Interviewer: The target is a beta-ketoacyl synthase-like N-terminal domain-containing protein: MSAASGPRVLAEARWPEPGDGAPPPVPGFVHSAFPPLVAAVADRCLTRRHGARPVPAGTRTAVVLVSASGDRASAEHVRATVAAGGRIGPLFFFQSVPNSVAGHIAARWGLDGPVVCLSPTGEPRADGTAEAELLLYDGDADEALLILIEQAPDGTPGEATAVLLGEGTP

The starting minibinder has 69 residues: GWERVKNAKLDILNRFGGLRVRVRIEPDNEKKTVTLTITYIDLGATFTYELTEKEFRKLRPFMHGFRLQ

This is the structural model for those sequences.
């Protein structure tokens, strides 16, 4: 019996791990702690798998970002700004959407697969894994970097997990 | 130059931080500008910006995670 047993975990990382401080700042992402946390956990996971950037040539890697809470701090800023009759400018807007930090990670590491950002309907890791499995099965990617992130209700950084998934072995 | 921007199109709807947001990017080849429209559906708020090529290029570092075209 040599059927595939589901996606293979190639690497995993968390932020925070013991001894961690705040995630490093990411240039251009200055309004919320959410993007630096995403970038930090992604860097850690990809470093554990590949050592140095970029990922190997010819490897297509997708990014699947899953969050129930999303970027609470950015959303509260938008709500307050709109309530005050203000405007939301392009630079803030792009910082506030997860595609932008996912794209930063993709550019930094040469990740050529799709970027998917989703809100879970069930258990976040299960939902994210199911999406990653489809991307791998459909041949849209050779690896999938699954990022699970939640920001605390008070807007503090919270926690994140990154899991790099590959196709299961036969 | 403008040749690299003239086909930069985007139209997405997603949820960011509990807010539904529609983002549209539409080039105007006659004016050589890009219209950026940001709609926060749950707040009933829309912000439209007509960007020069130079202004649009300042946003380019944030664009790697989008499928423009």
């Amino acid at each position: 019996m040599s059927a595939a047993s589901g996606p293979r975990v190639l690497a995993e990382a968390r932020w925070p791990e013991p001894g961690d401080g705040a995630p490093p700042p990411v240039p251009g992402f200055v309004h919320s702690a959410f993007p630096p946390l995403v970038a930090a956990v992604a860097d850690r996971c990809l470093t554990r798998r590949h050592g140095a950037r970029p990922v190997p040539a010819g490897t297509r890697t997708a990014v699947v970002l899953v969050s129930a809470s999303g970027d609470r701090a950015s959303a509260e800023h938008v709500r307050a700004t709109v309530a005050a009759g203000g405007r939301i400018g392009p630079l803030f807007f792009f910082q506030s959407v997860p595609n932008s930090v996912a794209g930063h990670i993709a550019a930094r590491w040469g990740l050529d697969g799709p970027v998917v950002c989703l809100s879970p309907t069930g258990e976040p890791r299960a939902d994210g894994t199911a999406e990653a499995e489809l991307l791998l099965y459909d041949g849209d990617a050779d690896e999938a970097l699954l990022i699970l992130i939640e920001q605390a209700p008070d807007g503090t950084p919270g926690e994140a997990t990154a899991v790099l998934l590959g196709e299961g072995t036969p | 130059g403008w040749e690299r921007v003239k086909n930069a199109k985007l139209d997405i709807l997603n949820r960011f931080g509990g807010l539904r947001v529609r983002v549209r990017i539409e080039p105007d080849n006659e004016k050589k500008t890009v219209t950026l429209t940001i709609t926060y559906i749950d707040l009933g708020a829309t912000f439209t910006y007509e960007l020069t090529e130079k202004e649009f290029r300042k946003l380019r570092p944030f664009m790697h995670g989008f499928r423009l075209q």

Where do they meet?

Designer: The binder's sheet covers a largely hydrophobic target surface including Val78, Val82, Ile88, Pro90 and Phe93. Its helix and the following loop lie along target Phe94, Asn99 and Ser100. All structures and changes in binding here are computed, not measured. Each step edits the parent sequence, meaning the best design so far.

Interviewer: What does F47V/F66I do?

Designer: Binder Phe47 rests against target Val82, Arg87 and Ile88, and binder Phe66 against target Phe94, Val97 and Asn99. The variant greatly underperforms in silico. Both smaller side chains only graze the target, so lost packing is the likely cause, though their shares cannot be separated.

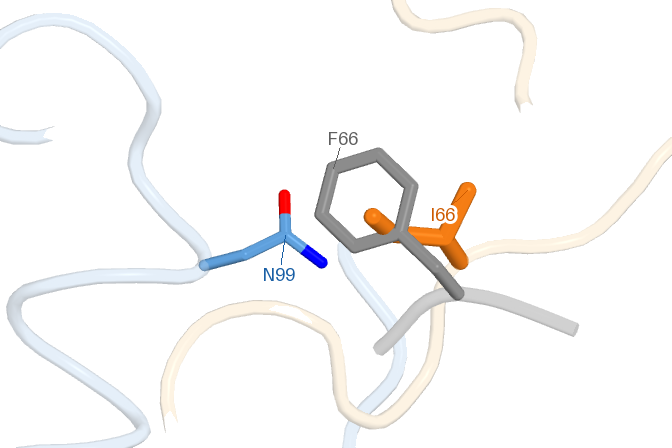
F66I beside target Asn99, with the old binder overlaid on the new pose, the old side chain gray, the new orange and the target blue. Dashes in these pictures mark polar contacts in a single prediction; the text counts only contacts that most of the models share.

Interviewer: And G17A/Y40F/T48R?

Designer: Binder Gly17 skims the target around Gly70, Tyr40 contacts target Val78 and Ile88, and Thr48 brushes target Arg87. This step is predicted to destabilize the complex. Ala17 and Phe40 add packing, while binder Phe16 shifts and His64 loses target Ala107. The contacts offer no clear explanation.

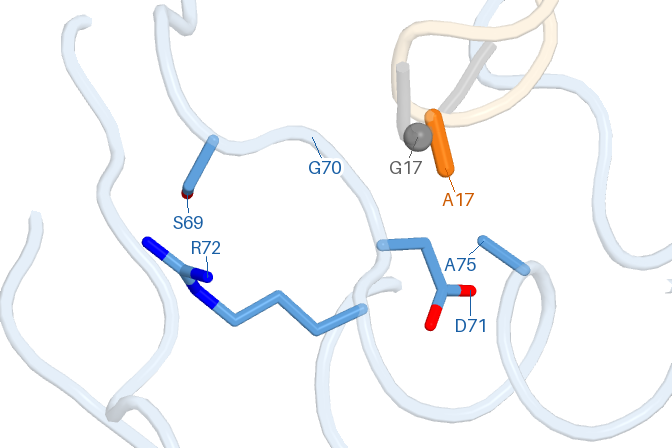
G17A near target Gly70, Asp71 and Ala75.

Interviewer: What about F16V/F62Y?

Designer: Binder Phe16 touches target Val97 and Pro98, while Phe62 sits among target Gly28, Phe29, Leu91, Phe94, Gln95 and Ser100. The pair outperforms in silico and enters the parent sequence. Tyr62 keeps those contacts and adds a hydrogen bond to the target's Gly28 backbone, and Val16 settles against target Ser74, Ala75 and Ser96. Either could account for the gain.

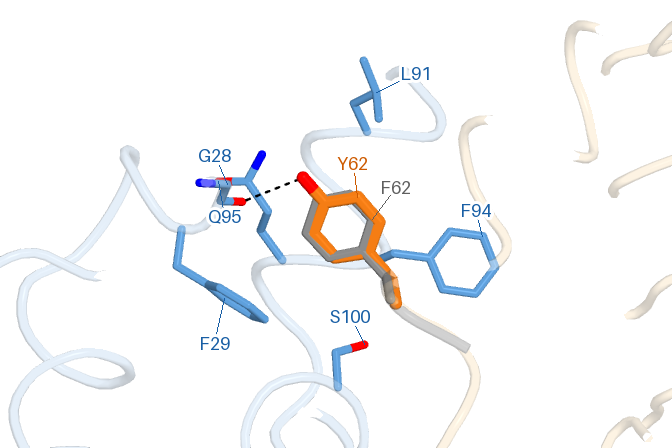
F62Y among target Gly28, Phe29, Leu91 and Phe94.

Interviewer: How does V21Y/F47L/G65S fare?

Designer: Binder Val21 touches target Phe93, Phe47 spans target Val82, Arg87 and Ile88, and Gly65's backbone hydrogen-bonds to target Asn99. In silico, it underperforms. Tyr21 and Ser65 both bond to Asn99, but Leu47 loses Val82 and binder Val16 leaves target Ser74 and Ala75. The new contacts may not repay that disturbed packing.

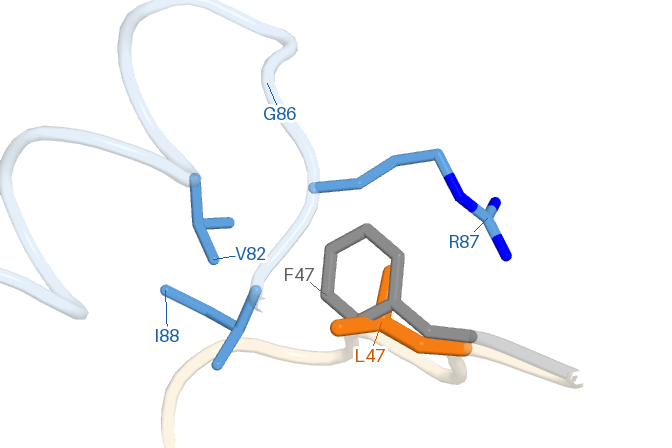
F47L beside target Val82, Arg87 and Ile88.

Interviewer: And T48Q/M63W?

Designer: Binder Thr48 lightly meets target Arg87, and Met63 leans on target Phe94. Predicted stability is about unchanged, so the parent sequence stays. Gln48 remains peripheral and Trp63 makes no lasting contact, suggesting that methionine contributes little here.

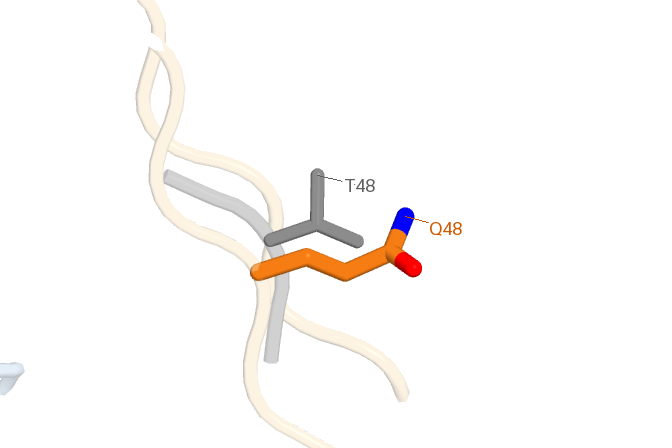
T48Q, with no target residue close enough to draw.

Interviewer: What happens with N14L/G18D?

Designer: Binder Asn14 touches target Val97 and hydrogen-bonds to target Asn99, while Gly18 hardly reaches target Ser69 and Ala75. The edits are predicted to stabilize the complex, and both carry forward. Leu14 keeps the Val97 contact without the hydrogen bond, and Asp18 forms a salt bridge with target Arg79. Charge pairing or a more hydrophobic neighbor for valine could explain it.

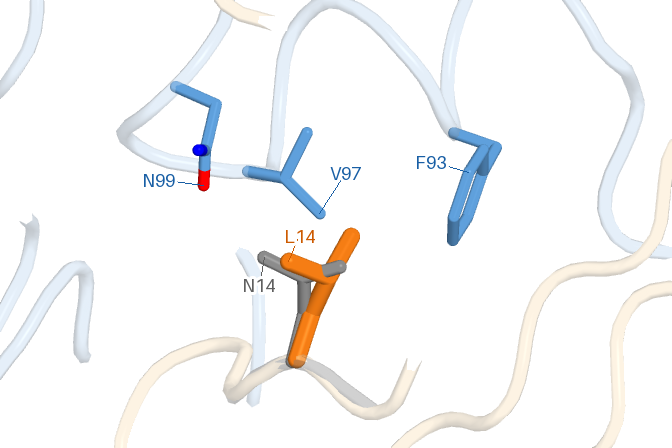
N14L near target Phe93, Val97 and Asn99.

Interviewer: What about I38R/F66Y?

Designer: Binder Ile38 lies against target Phe93, and Phe66 against target Phe94, Val97 and Asn99. This step is predicted to destabilize the complex severely. Arg38 bonds to the target's Ile88 backbone, binder Tyr49 loses its own bond there, and Tyr66 loses Val97. Placing a charge in a hydrophobic patch is plausibly costly, since it must shed water.

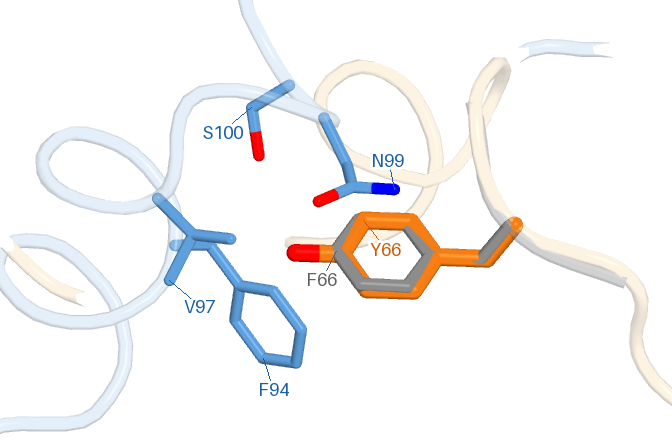
F66Y beside target Phe94, Val97 and Asn99.

Interviewer: And L59V/M63I?

Designer: Binder Leu59 reaches target Pro90, Leu91 and Phe94, and Met63 also meets Phe94. The variant performs about equally in silico and is not kept. Both new side chains touch only Phe94, which may be enough for these helix positions.

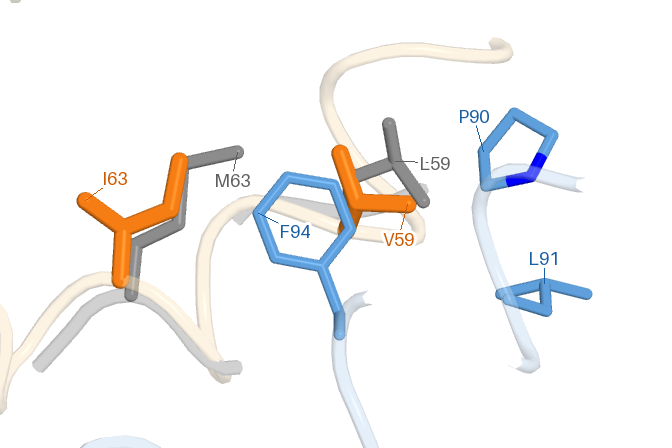
L59V/M63I near target Pro90, Leu91 and Phe94.

Interviewer: How about R60K/H64R/F66L?

Designer: Binder Arg60 has no persistent contact, His64 touches target Gly103 and Ala107, and Phe66 covers target Phe94, Val97 and Asn99. Little change is predicted, and the parent sequence stands. Lys60 stays free, Arg64 keeps histidine's partners, and Leu66 retains Phe94 and Asn99, so an aromatic ring seems optional there.

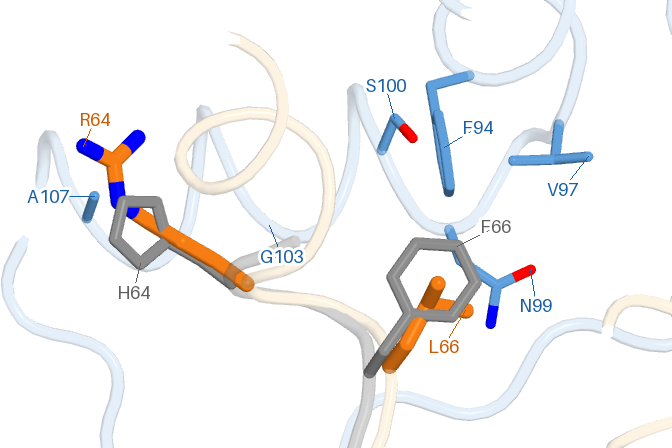
H64R/F66L along target Phe94, Asn99, Gly103 and Ala107.

Interviewer: What does L14K/L43M/F47H do?

Designer: Binder Leu14 meets target Val97, Leu43 meets target Arg79 and Val82, and Phe47 meets target Val82, Arg87 and Ile88. It roughly ties in silico and is set aside. Lys14 adds target Asn99, Met43 keeps both partners, and His47 holds only Arg87. A new backbone hydrogen bond from binder Thr48 to Arg87 may help offset the lost packing.

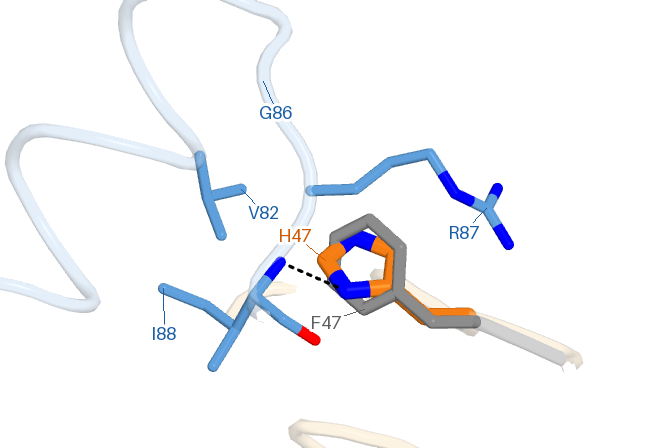
F47H beside target Val82, Arg87 and Ile88.

Interviewer: And D18S/Y49V/Y62I?

Designer: Binder Asp18 pairs with target Arg79, Tyr49 lies along target Arg87 to Pro90 and bonds to Arg87 and the Ile88 backbone, and Tyr62 fills the pocket by target Gly28. The combination underperforms in silico. Ser18 still hydrogen-bonds to Arg79, but Val49 keeps only Pro90, and Ile62 only target Phe94 and Ser100. Short branched side chains probably cannot replace the tyrosines' reach and hydroxyls.

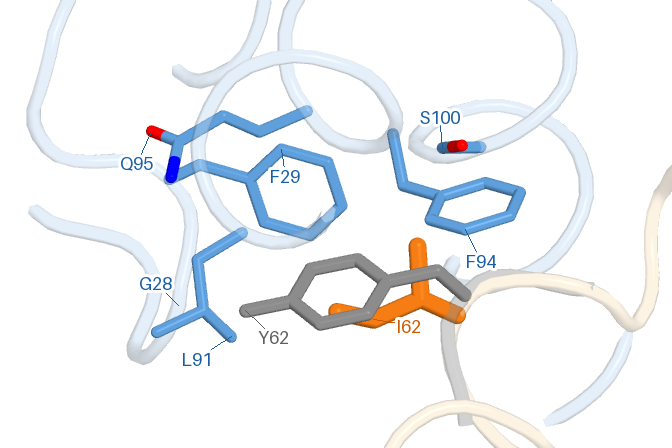
Y62I among target Gly28, Phe29, Phe94 and Ser100.

Interviewer: What about I38A/T48S/Y62A?

Designer: Binder Ile38 contacts target Phe93, Thr48 grazes target Arg87, and Tyr62 occupies its pocket. A large destabilization is predicted. Ala38 still meets Phe93 and Ser48's backbone bonds to Arg87, but Ala62 touches only target Ser100. The emptied pocket is the likeliest cause.

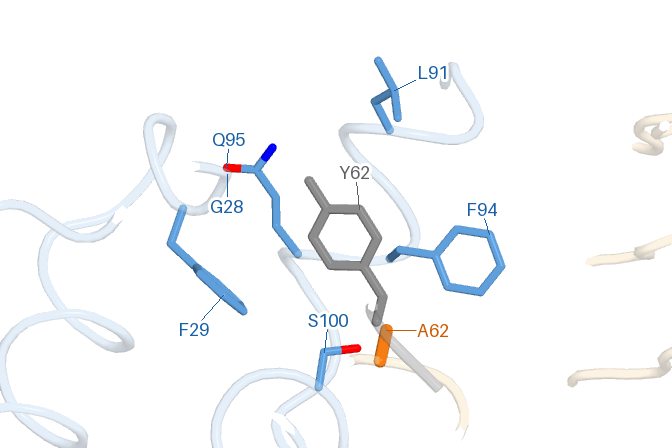
Y62A among target Phe29, Leu91, Phe94 and Ser100.

Interviewer: How does F47Y/M63L compare?

Designer: Binder Phe47 covers target Val82, Arg87 and Ile88, and Met63 adjoins target Phe94. The computed result is about level, so neither edit is kept. Those contacts survive, and Tyr47 adds a hydrogen bond to the target's Gly86 backbone, perhaps merely replacing one to water.

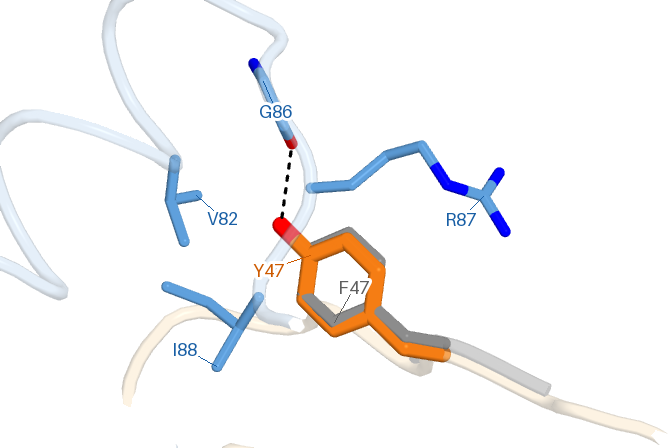
F47Y beside target Val82, Gly86, Arg87 and Ile88.

Interviewer: And L19R/Y62T?

Designer: Binder Leu19 nestles against target Ala75, Val78 and Arg79, while Tyr62 bridges target Phe29 and Phe94 in the pocket. This variant underperforms by a wide margin in silico. Arg19 holds only Ala75, Thr62 keeps just its backbone bond to target Ser100, and binder Val16 loses its packing. Hydrophobic contact probably suffers at both sites, and arginine near Arg79 may add repulsion.

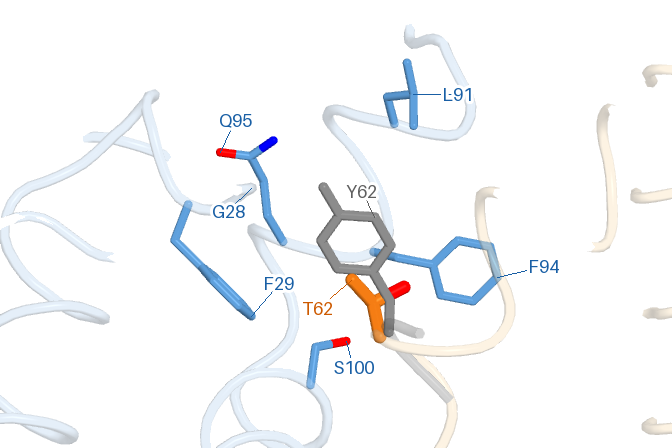
Y62T among target Gly28, Phe29, Phe94 and Ser100.

Interviewer: What happens with L14H/L36P?

Designer: Binder Leu14 touches target Val97, and Leu36 touches target Pro90 and Phe94. The step is predicted to destabilize the complex. His14 gains a hydrogen bond to target Asn99, but Pro36 makes no sustained contact. Lacking a backbone amide hydrogen, proline may also disturb its strand.

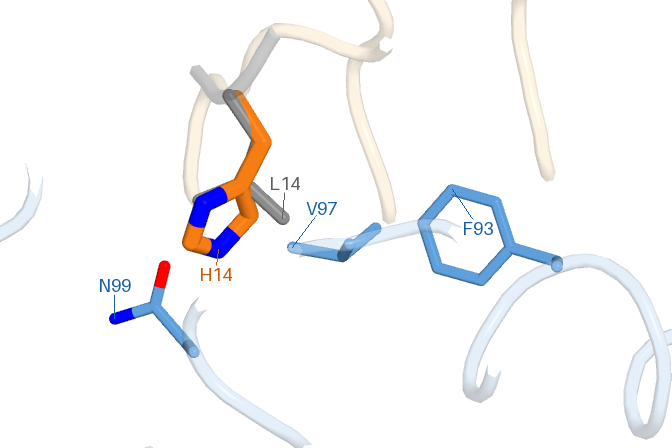
L14H near target Phe93, Val97 and Asn99.

Interviewer: And R15W/G17H?

Designer: Binder Arg15 hydrogen-bonds to target Ser119, and Gly17 skirts the target's Ser69 loop. In silico, the pair underperforms. Trp15 loses that bond and only brushes target Pro98, while His17 bonds to the Ser69 backbone and meets target Arg72 and Ala75. The lost bond may matter, or the binder's loop may need glycine's flexibility, which would also fit the Ala17 variant.

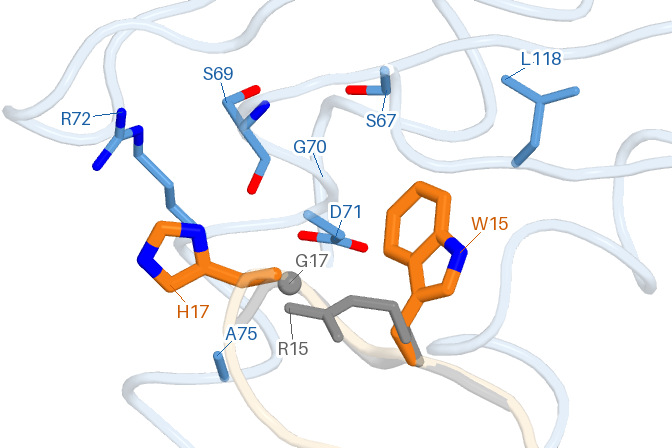
R15W/G17H near target Ser69, Arg72, Ala75 and Leu118.

Interviewer: What about L36S/Y62F?

Designer: Binder Leu36 sits against target Pro90 and Phe94, and Tyr62 bonds to target Gly28 from its pocket. Destabilization is predicted. Ser36 scarcely reaches Pro90, while Phe62 keeps the ring contacts but loses the Gly28 bond. Either loss could be responsible.

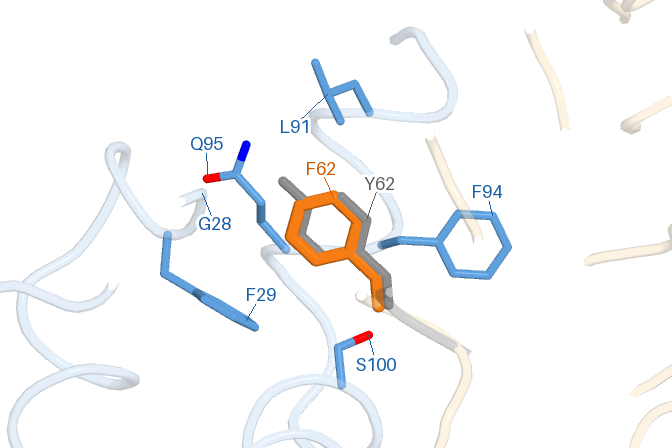
Y62F among target Gly28, Phe29, Leu91 and Phe94.

Interviewer: How does I12Q/F66L/R67N fare?

Designer: Binder Ile12 and Arg67 have no consistent target partners, while Phe66 contacts target Phe94, Val97 and Asn99. The variant outperforms in silico and becomes the parent sequence. Gln12 grazes Asn99, Leu66 gives up Val97, and binder His64 gains target Ala106. These small shifts do not explain the gain, and F66L also appears in a neutral step, so no single edit earns the credit.

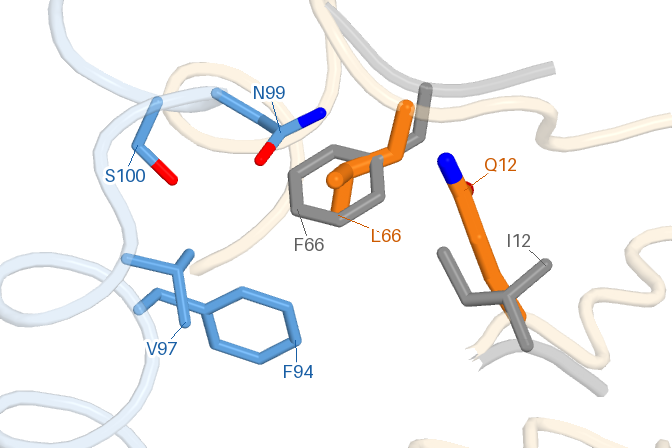
I12Q/F66L near target Phe94, Val97 and Asn99.

Interviewer: And D18G/F47Y?

Designer: Binder Asp18 makes the salt bridge to target Arg79, and Phe47 lies over target Val82, Arg87 and Ile88. Predicted stability hardly moves, so the parent sequence stays. Gly18 loses the bridge, while Tyr47 bonds to the target's Gly86 backbone. Since F47Y also features in an earlier tie, the bridge may be dispensable.

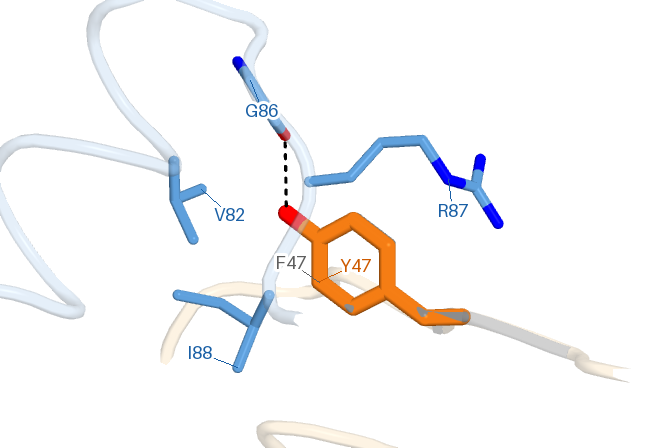
F47Y near target Val82, Gly86, Arg87 and Ile88.

Interviewer: Which design ranks highest overall?

Designer: The one carrying I12Q/N14L/F16V/G18D/F62Y/F66L/R67N, which far outperforms the start in silico and has a confidently predicted interface: GWERVKNAKLDQLLRVGDLRVRVRIEPDNEKKTVTLTITYIDLGATFTYELTEKEFRKLRPYMHGLNLQ

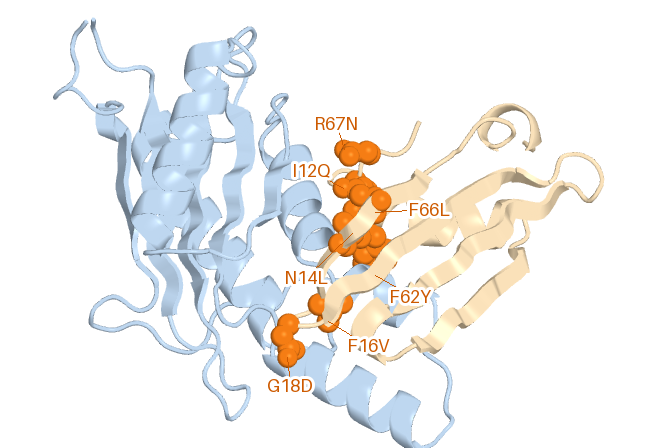
The final complex, with the target pale blue, the binder pale orange and side chains that differ from the start as orange spheres.

Interviewer: So what does this target want from a binder?

Designer: The predictions favor an aromatic ring at binder position 62, preferably tyrosine, which fills the pocket by target Phe29 and Phe94 and bonds to the Gly28 backbone. They also favor a hydrophobic sheet face: binder Leu19 against target Val78, Leu36 against target Pro90 and Phe94, Val21 and Ile38 against target Phe93, and Tyr49 bonded to the target's Ile88 backbone. On the binder, position 47 suits a ring, 66 takes leucine or phenylalanine, and Leu14 and Val16 accompany gains. Positions 18, 59, 63 and 64 look more forgiving.

The predictions disfavor variants with nonaromatic residues at 62, arginine at 19 or 38, proline or serine at 36, valine at 49, valine or leucine at 47, isoleucine or tyrosine at 66, or a replacement for Gly17. Because every step combines edits, each of these preferences remains an inference.